Editing a nanobody against a Ligilactobacillus DUF1934 protein

The starting design is a nanobody modelled with all three CDR loops against its target, a DUF1934 domain-containing protein from Ligilactobacillus, or possibly one domain of it.

Target: MENGIPVKVDVRTRQIQSGEKNDYSQKFDGRLSIKNQTLYLRYDESSEARVTFKVCEDDVYLSRKSGQMRLKLHFNENVKFETSYLTPYGAVELRCETDCFKFDYDRKVQSGSLTIDYRLFTGDEILGEYKIRLQFAA

Starting nanobody: QVQLQESGGGLVQPGGSLRLSCAASGFTFNVFEERWYRQAPGEEREFVAFIRIYSGRTNYADSVKGRFTISRDNGKNTLYLQMNSLKPEDTAVYFCVALPLYGGASWGQGTQVTVSS

Modelled complex:
């Protein structure tokens, strides 16, 4: 039996590419659990890719696992999160700067939304601008 | 996740030109860089050029500088390689590659370029 309750997850992402907008919208069947006032939302993007959002009061942690590859990002408006990410083509030095973070959760209907706007950098170079708009409902 | 489709390969005489295209489809989220590689028979795959998706910054192998131009149409999600002043040494299968921040690189199937008189 999978942990948590089943939810429908609607994920919209926007990636900004030199003034052009690249939008994606996908729906998933996911699981929602709450432990020690921390909310966990989990869903599979594909048979090989699993996404987990861990939502705390002022922080959101994103984990994407695909095979043995793992990317973890920390979203907090007051934190410039830095990590070194190993890829088949070398190490990638990443800095994540959170421009906007908003989380709403309605306990009565076990539904909510997550808004994250962020930019990724390597050294002095911006790699991209991203917007995540996620909604989930039990 | 990302699906890549090359086109534009063929037979061309030395000194000629050819333009390769690579259309990207599927889930392209977090792709930050695209590259061209080439492989001649019996040789290892060789880097040709890259373009950074957000900034447009480019880089080229020394063997193609001044002759090849990598570019991208972000609206069409399509990568290009303009190859001018082609030489017999440029004969190879050319591959486009998408590099996401997570997961493995995605490769196209390749398109043959043959430069001979």
């Amino acid at each position: 039996m999978e942990n948590g309750i089943p939810v429908k997850v609607d994920v919209r992402t926007r990636q900004i590419q030199s003034g052009e907008k690249n939008d994606y919208s996908q729906k998933f069947d996911g699981r929602l659990s709450i432990k020690n006032q921390t909310l966990y939302l989990r869903y599979d993007e594909s048979s090989e890719a699993r996404v987990t959002f861990k939502v705390c009061e002022d922080d959101v942690y994103l984990s994407r696992k695909s095979g043995q590859m793992r990317l973890k990002l920390h979203f907090n408006e007051n934190v410039k999160f830095e990590t070194s990410y190993l890829t088949p083509y070398g190490a990638v030095e990443l800095r994540c700067e959170t421009d906007c973070f908003k989380f709403d959760y309605d306990r009565k209907v076990q539904s909510g939304s997550l808004t994250i706007d962020y930019r990724l950098f390597t050294g002095d170079e911006i790699l991209g601008e991203y917007k995540i708009r996620l909604q989930f409902a039990a | 996740q990302v699906q890549l489709q090359e086109s534009g390969g063929g037979l061309v005489q030395p000194g000629g030109s050819l333009r390769l295209s690579c259309a990207a489809s599927g889930f392209t989220f977090n792709v930050f860089e695209e590259r061209w590689y080439r492989q001649a028979p019996g040789e290892e795959r060789e880097f040709v050029a890259f373009i950074r998706i957000y900034s447009g910054r480019t880089n080229y192998a020394d063997s193609v500088k001044g002759r090849f131009t990598i570019s991208r149409d972000n609206g069409k999600n399509t990568l290009y390689l303009q190859m001018n002043s082609l030489k017999p040494e440029d004969t190879a299968v050319y591959f486009c590659v998408a590099l996401p921040l997570y997961g493995g690189a995605s490769w196209g199937q390749g398109t043959q370029v043959t430069v001979s008189s």

Numbering is sequential along each chain, not by an antibody scheme. CDR1 lies on target strand residues including Thr13, Gln15 and Tyr24. CDR2 meets the target's Glu125 and Leu127, while CDR3 reaches its Arg64, Tyr85 and Tyr89. Nothing here was measured: every structure and outcome is a computed prediction. Each mutant is made from, and compared with, the best design so far, called the incumbent.

1. What's the likely effect of F29E/R57K, given that Phe29 in CDR1 rests on the target's Thr13 and Arg64, and Arg57 in CDR2 forms a salt bridge with its Glu125? Likely no real change in binding, so the starting design stays. Glu29 hydrogen-bonds to target Thr13 and lies against Tyr24, while Lys57 only grazes Glu125. The new polar contact may offset the lost bridge.

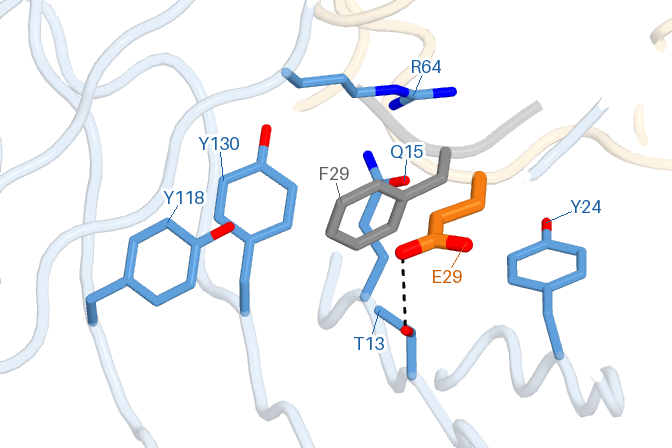
F29E, with the old side chain in gray, the new one in orange and target residues, including Thr13, Tyr24 and Arg64, in blue. Each close-up shows one of several predicted models, with close polar atoms joined by dashes; only those that persist from model to model count as bonds in the text.

2. F29L/Y54F changes the same Phe29 along with CDR2's Tyr54, which covers target Ile16 and Ile126 through Gly128 and makes a backbone hydrogen bond to Ser18. How does binding fare? It is predicted to be impaired. The mutant cannot be placed reliably on the target, so no contacts explain why these conservative edits do poorly.

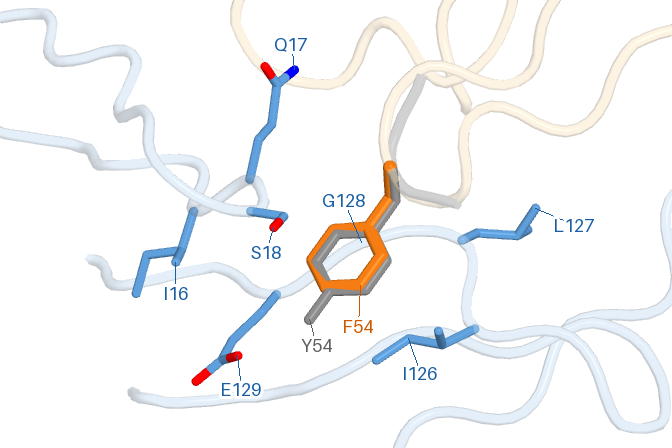
Y54F near target Ile16, Ser18, Ile126 and Leu127.

3. F29G/L99T removes the Phe29 ring and puts a small polar residue in place of CDR3's Leu99, which leans on target Tyr89. Is binding impaired? Yes, severely, according to the prediction. No dependable pose emerges. Losing hydrophobic surface in two loops at once is a plausible cause.

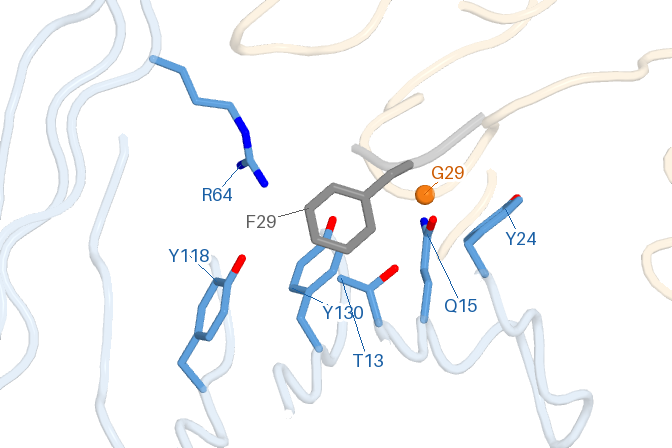
F29G laid onto the earlier design's pose, near target Thr13, Tyr24 and Arg64.

4. R52K/L101P alters CDR2's Arg52, which bridges to target Glu125 and lies on Leu127, and CDR3's Leu101, which touches target Leu120 and bonds through its backbone to Tyr85. Is predicted binding stronger or weaker? Much weaker. The pose is uncertain, but lysine lacks arginine's flat, multi-donor tip, and proline constrains the backbone and has no amide hydrogen. Either could matter.

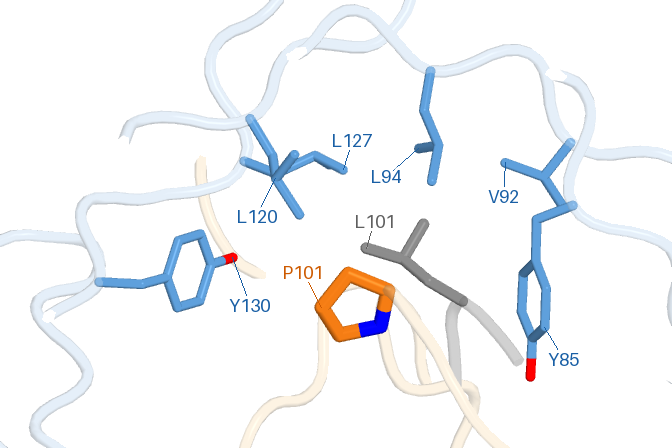
L101P near target Tyr85, Leu120 and Tyr130.

5. R52G/Y54Q replaces both Arg52 and Tyr54, the CDR2 pair that shares target Leu127. True or false: this mutant is expected to bind less tightly than the incumbent? True, and by a wide margin. Its placement is unresolved, though glycine cannot supply Arg52's salt bridge or packing, which may be the larger problem.

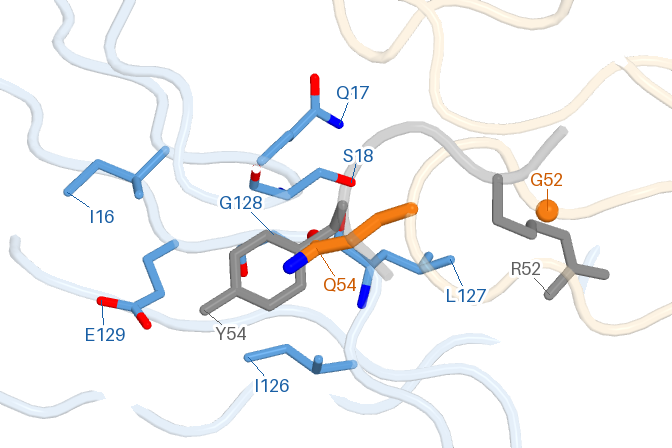
Y54Q and R52G, with target Gln17, Ser18, Ile126 and Leu127.

6. L99V/A105G shortens two CDR3 residues that both rest on target Tyr89. Which way does affinity move? Likely upward, and this mutant becomes the incumbent. Val99 now sits on target Tyr85, while Gly105 has no consistent partner. The nanobody shifts, bringing Phe29 onto target Leu62, Asn30 onto Tyr118 and Val31's backbone to Tyr130, although CDR2 loses hydrogen bonds. Less bulk in CDR3 may let CDR1 settle deeper.

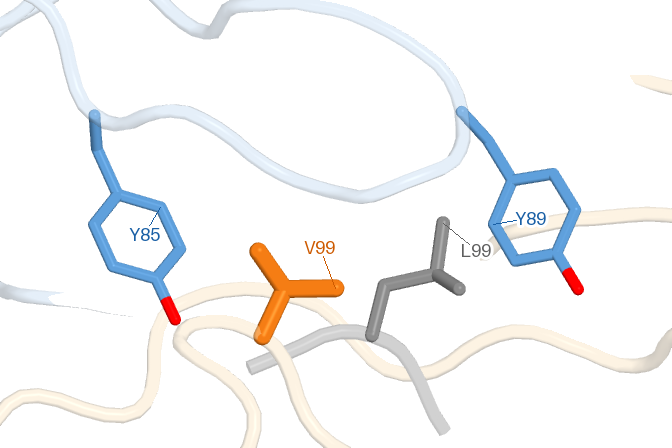
L99V beside target Tyr85 and Tyr89.

7. In CDR2, Ser55 now only brushes target Ser18 and Glu125, and Gly56 brushes Ser18. What's the likely effect of S55A/G56R? Likely a large loss in binding. Neither new side chain finds a firm partner, and the pose moves, costing Phe29 its contacts with target Leu62 and Ile132. The loop may need glycine's flexibility or serine's hydroxyl.

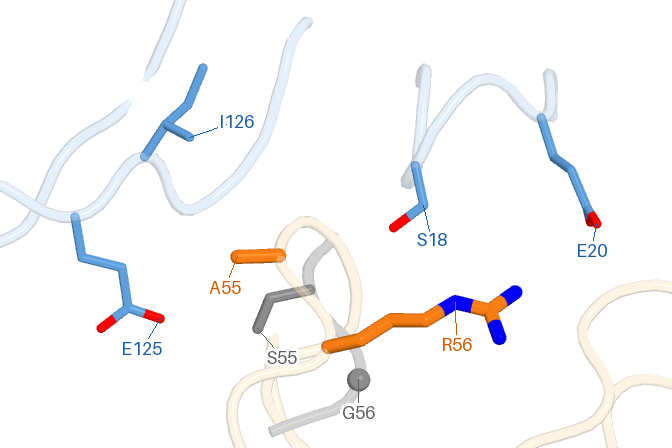
S55A and G56R near target Ser18, Glu125 and Ile126.

8. F27R/Y102F changes CDR1's Phe27, which spreads over target Val11, Thr13, Tyr24 and Glu45, and CDR3's Tyr102, which lies on target Arg64. How would you characterise the outcome? Binding is modelled as impaired. Arg27 keeps only target Tyr24, while Phe102 touches Arg64 and Leu71. The pose shifts and Phe29 leaves target Leu62 and Ile132, so poorer CDR1 packing may be responsible.

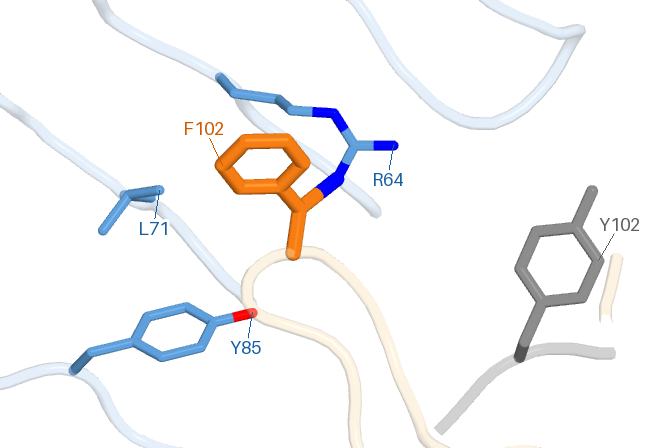
Y102F near target Arg64, Leu71 and Tyr85, with the old binder laid onto the new pose.

9. CDR1's Asn30 sits against target Tyr118, and CDR3's Gly103 skims target Glu48 and Ser66. Is binding impaired by N30R/G103Y? Yes, the predicted loss is large. Arg30 reaches target Tyr130 and bonds through its backbone to Gln15, while Tyr103 meets Arg64. The added bulk seems to displace the nanobody, since Phe29 again loses target Leu62 and Ile132.

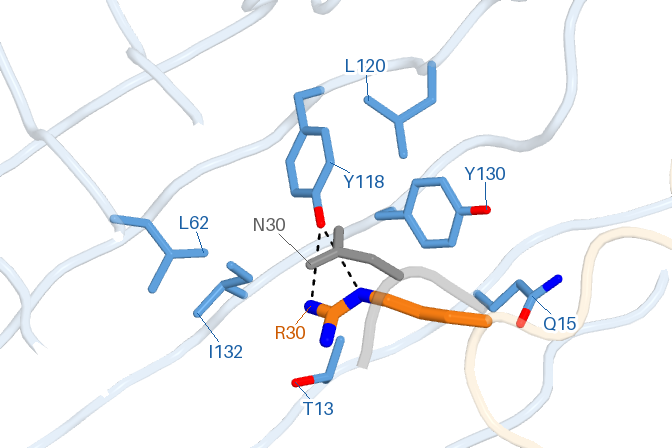
N30R among target Gln15, Tyr118 and Tyr130.

10. R57V/G104S replaces Arg57, still paired with target Glu125, and CDR3's Gly104, whose backbone hydrogen-bonds to target Ser66. Stronger or weaker? Weaker, the model predicts. Val57 touches target Glu125 without any charge to pair with it, Ser104 hardly reaches Ser66, and the pose shifts. Losing both polar links probably contributes.

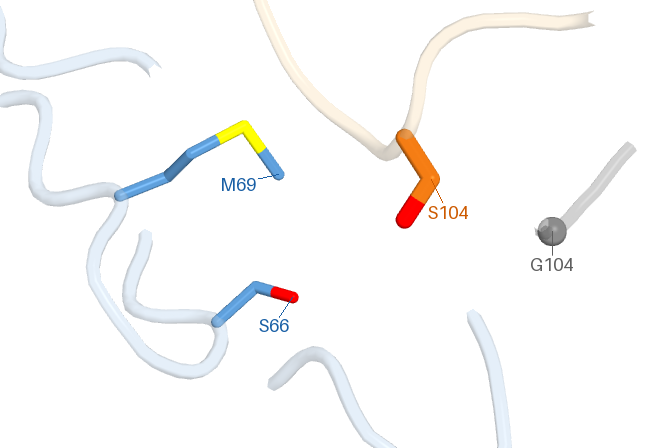
G104S near target Ser66 and Met69, with the old binder laid onto the new pose.

11. F32L/Y102F shrinks CDR1's Phe32, which covers target Val92, Leu94 and Leu127, and removes the hydroxyl from Tyr102 beside target Arg64. True or false: predicted binding is less tight than the incumbent's? True. In a shifted pose, Phe102 stays on target Arg64, but Leu32 trades the hydrophobic patch for Tyr85. Leucine may be too small to span that patch.

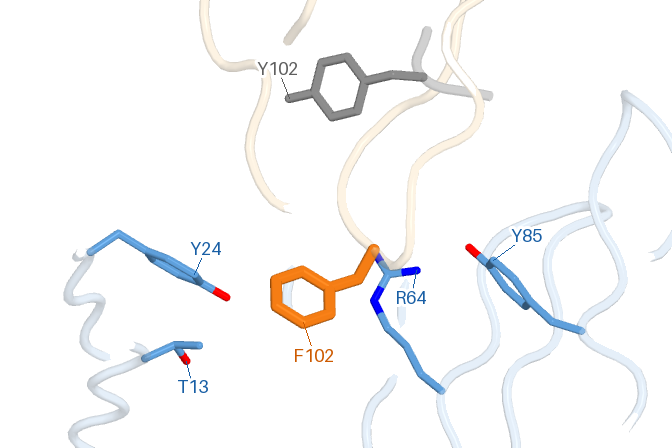
Y102F near target Tyr24, Arg64 and Tyr85, with the old binder laid onto the new pose.

12. Phe29 is nestled among the target's Phe53, Leu62, Arg64 and Ile132, while CDR3's Pro100 rests on its Leu71 and Tyr85. In which direction does F29P/P100S shift affinity? Likely upward, making this the new incumbent. The nanobody repositions, with Pro29 on target Tyr24 and Ser100's backbone bonded to Tyr85. Val31 gains a backbone bond to target Gln15, and Arg35 bonds to Tyr89's backbone. Stiffening CDR1 while freeing CDR3 may favor these bonds, and this pose evidently does without the buried ring.

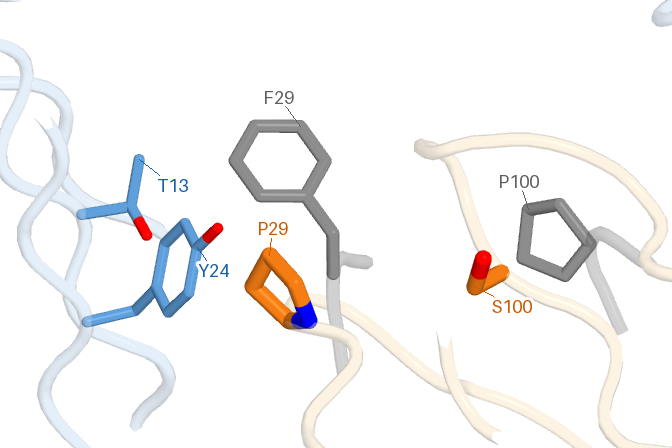
F29P and P100S, with target Thr13 and Tyr24 and the old binder laid onto the new pose.

13. CDR2's Ile53 lies on target Gln17, and Tyr102 now lies against target Glu45 and Arg64. What's the likely effect of I53V/Y102F? Likely a steep loss in binding. Val53 has no lasting contact, and Phe102 leaves target Glu45 to sit on Arg64, Leu71 and Tyr130. The pose moves and Val31's bond to target Gln15 disappears. The less polar ring may draw CDR3 out of position, or valine may be too short.

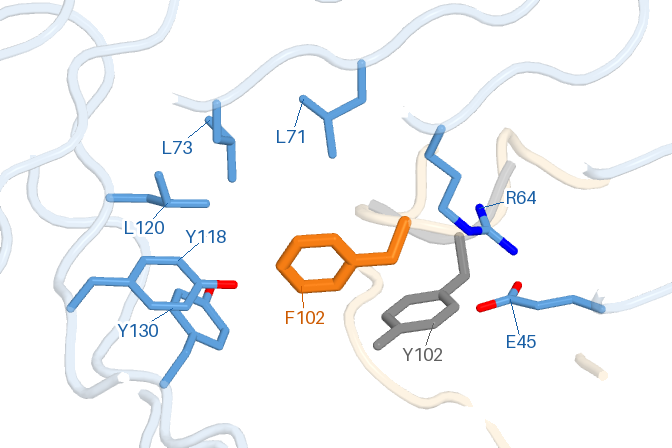
Y102F among target Glu45, Arg64, Leu71 and Tyr130.

14. R57D/Y102A reverses the charge facing target Glu125 and removes the ring next to target Glu45 and Arg64. How does binding fare? It is expected to be impaired. Asp57 puts a negative charge near target Glu125, which probably repels it, and Ser55 loses its bond to that glutamate. Ala102 makes only glancing contacts, which could add to the loss.

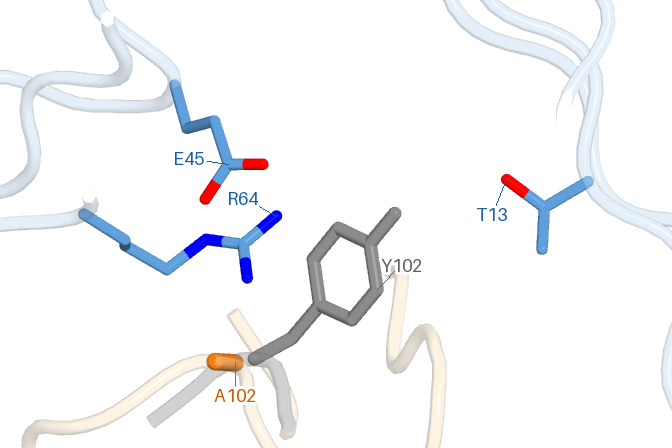
Y102A near target Thr13, Glu45 and Arg64.

15. R52H/Y54T changes Arg52, on target Glu125 and Leu127, and Tyr54, which now covers target Ile16 and Ile126 through Glu129 and hydrogen-bonds to that last residue. Is binding impaired? Yes, heavily, in the prediction. His52 keeps a hydrogen bond to target Glu125 but loses the salt bridge and packing. Thr54 bonds to target Ser18 and the Leu127 backbone, apparently too little to compensate.

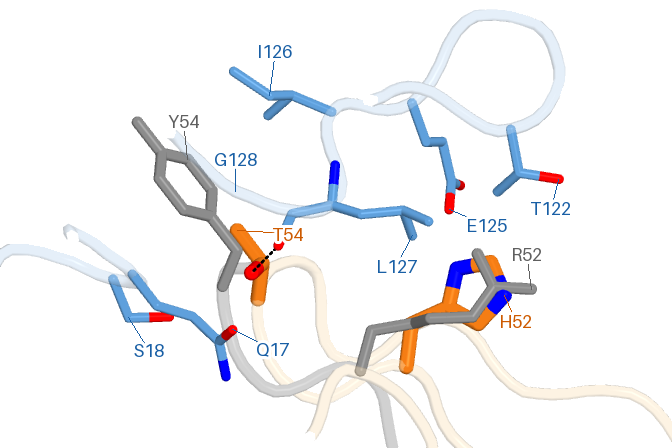
Y54T and R52H near target Ser18, Glu125 and Leu127.

16. Y54N/Y102N puts small amides in place of Tyr54, along target Ile126 through Glu129, and Tyr102, against target Glu45 and Arg64. Is predicted binding stronger or weaker? Stronger, and this mutant takes over as the incumbent. Asn54 touches target Gln17 and Leu127 and bonds to the backbones of Ser18 and Ile126. Asn102 hydrogen-bonds to target Tyr24 and Glu45. Asparagine can both donate and accept hydrogen bonds, which probably suits these polar surroundings, though neither edit was tried alone.

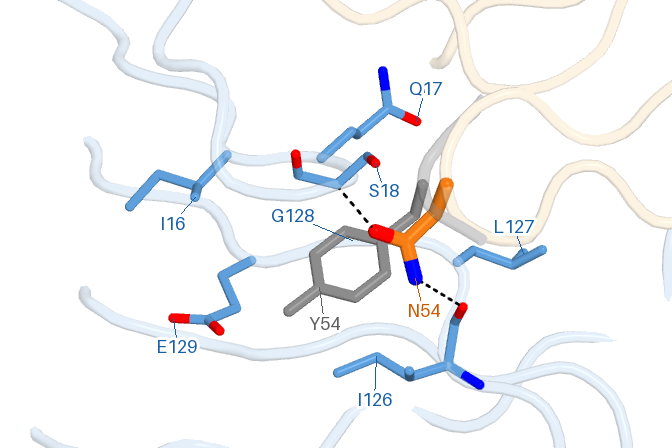
Y54N among target Gln17, Ser18, Ile126 and Leu127.

The best design overall carries F29P/Y54N/L99V/P100S/Y102N/A105G. It is predicted to bind far better than the starting nanobody, and its interface is modelled with confidence.

Final nanobody: QVQLQESGGGLVQPGGSLRLSCAASGFTPNVFEERWYRQAPGEEREFVAFIRINSGRTNYADSVKGRFTISRDNGKNTLYLQMNSLKPEDTAVYFCVAVSLNGGGSWGQGTQVTVSS

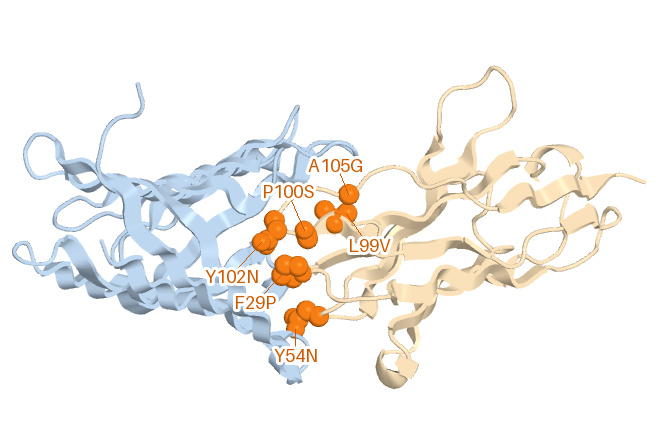
The final complex, with the target in pale blue, the binder in pale orange and the side chains that differ from the start as orange spheres.

What does this target want from a binder? Because edits came in pairs, preferences at single positions are inferences. The predictions favor positive charge facing target Glu125: arginine at binder position 52, where every replacement accompanied a large loss, and arginine or perhaps lysine at 57. They favor hydrophobic cover from binder Phe27 on target Tyr24, Phe32 on Tyr85, Val92 and Leu127, Ile53 on Gln17, and Leu101 on Leu71, Leu120 and Tyr130. Binder Arg35, Tyr37, Val97 and Trp107 gather around target Tyr89.

Elsewhere, the predictions favor compact residues and hydrogen bonds: asparagine at binder positions 54 and 102, proline at 29 paired with serine at 100, and valine at 99 paired with glycine at 105. They weigh against an acid at 57, phenylalanine at 102, proline at 101, and bulky replacements for binder Asn30, Gly56 or Gly103.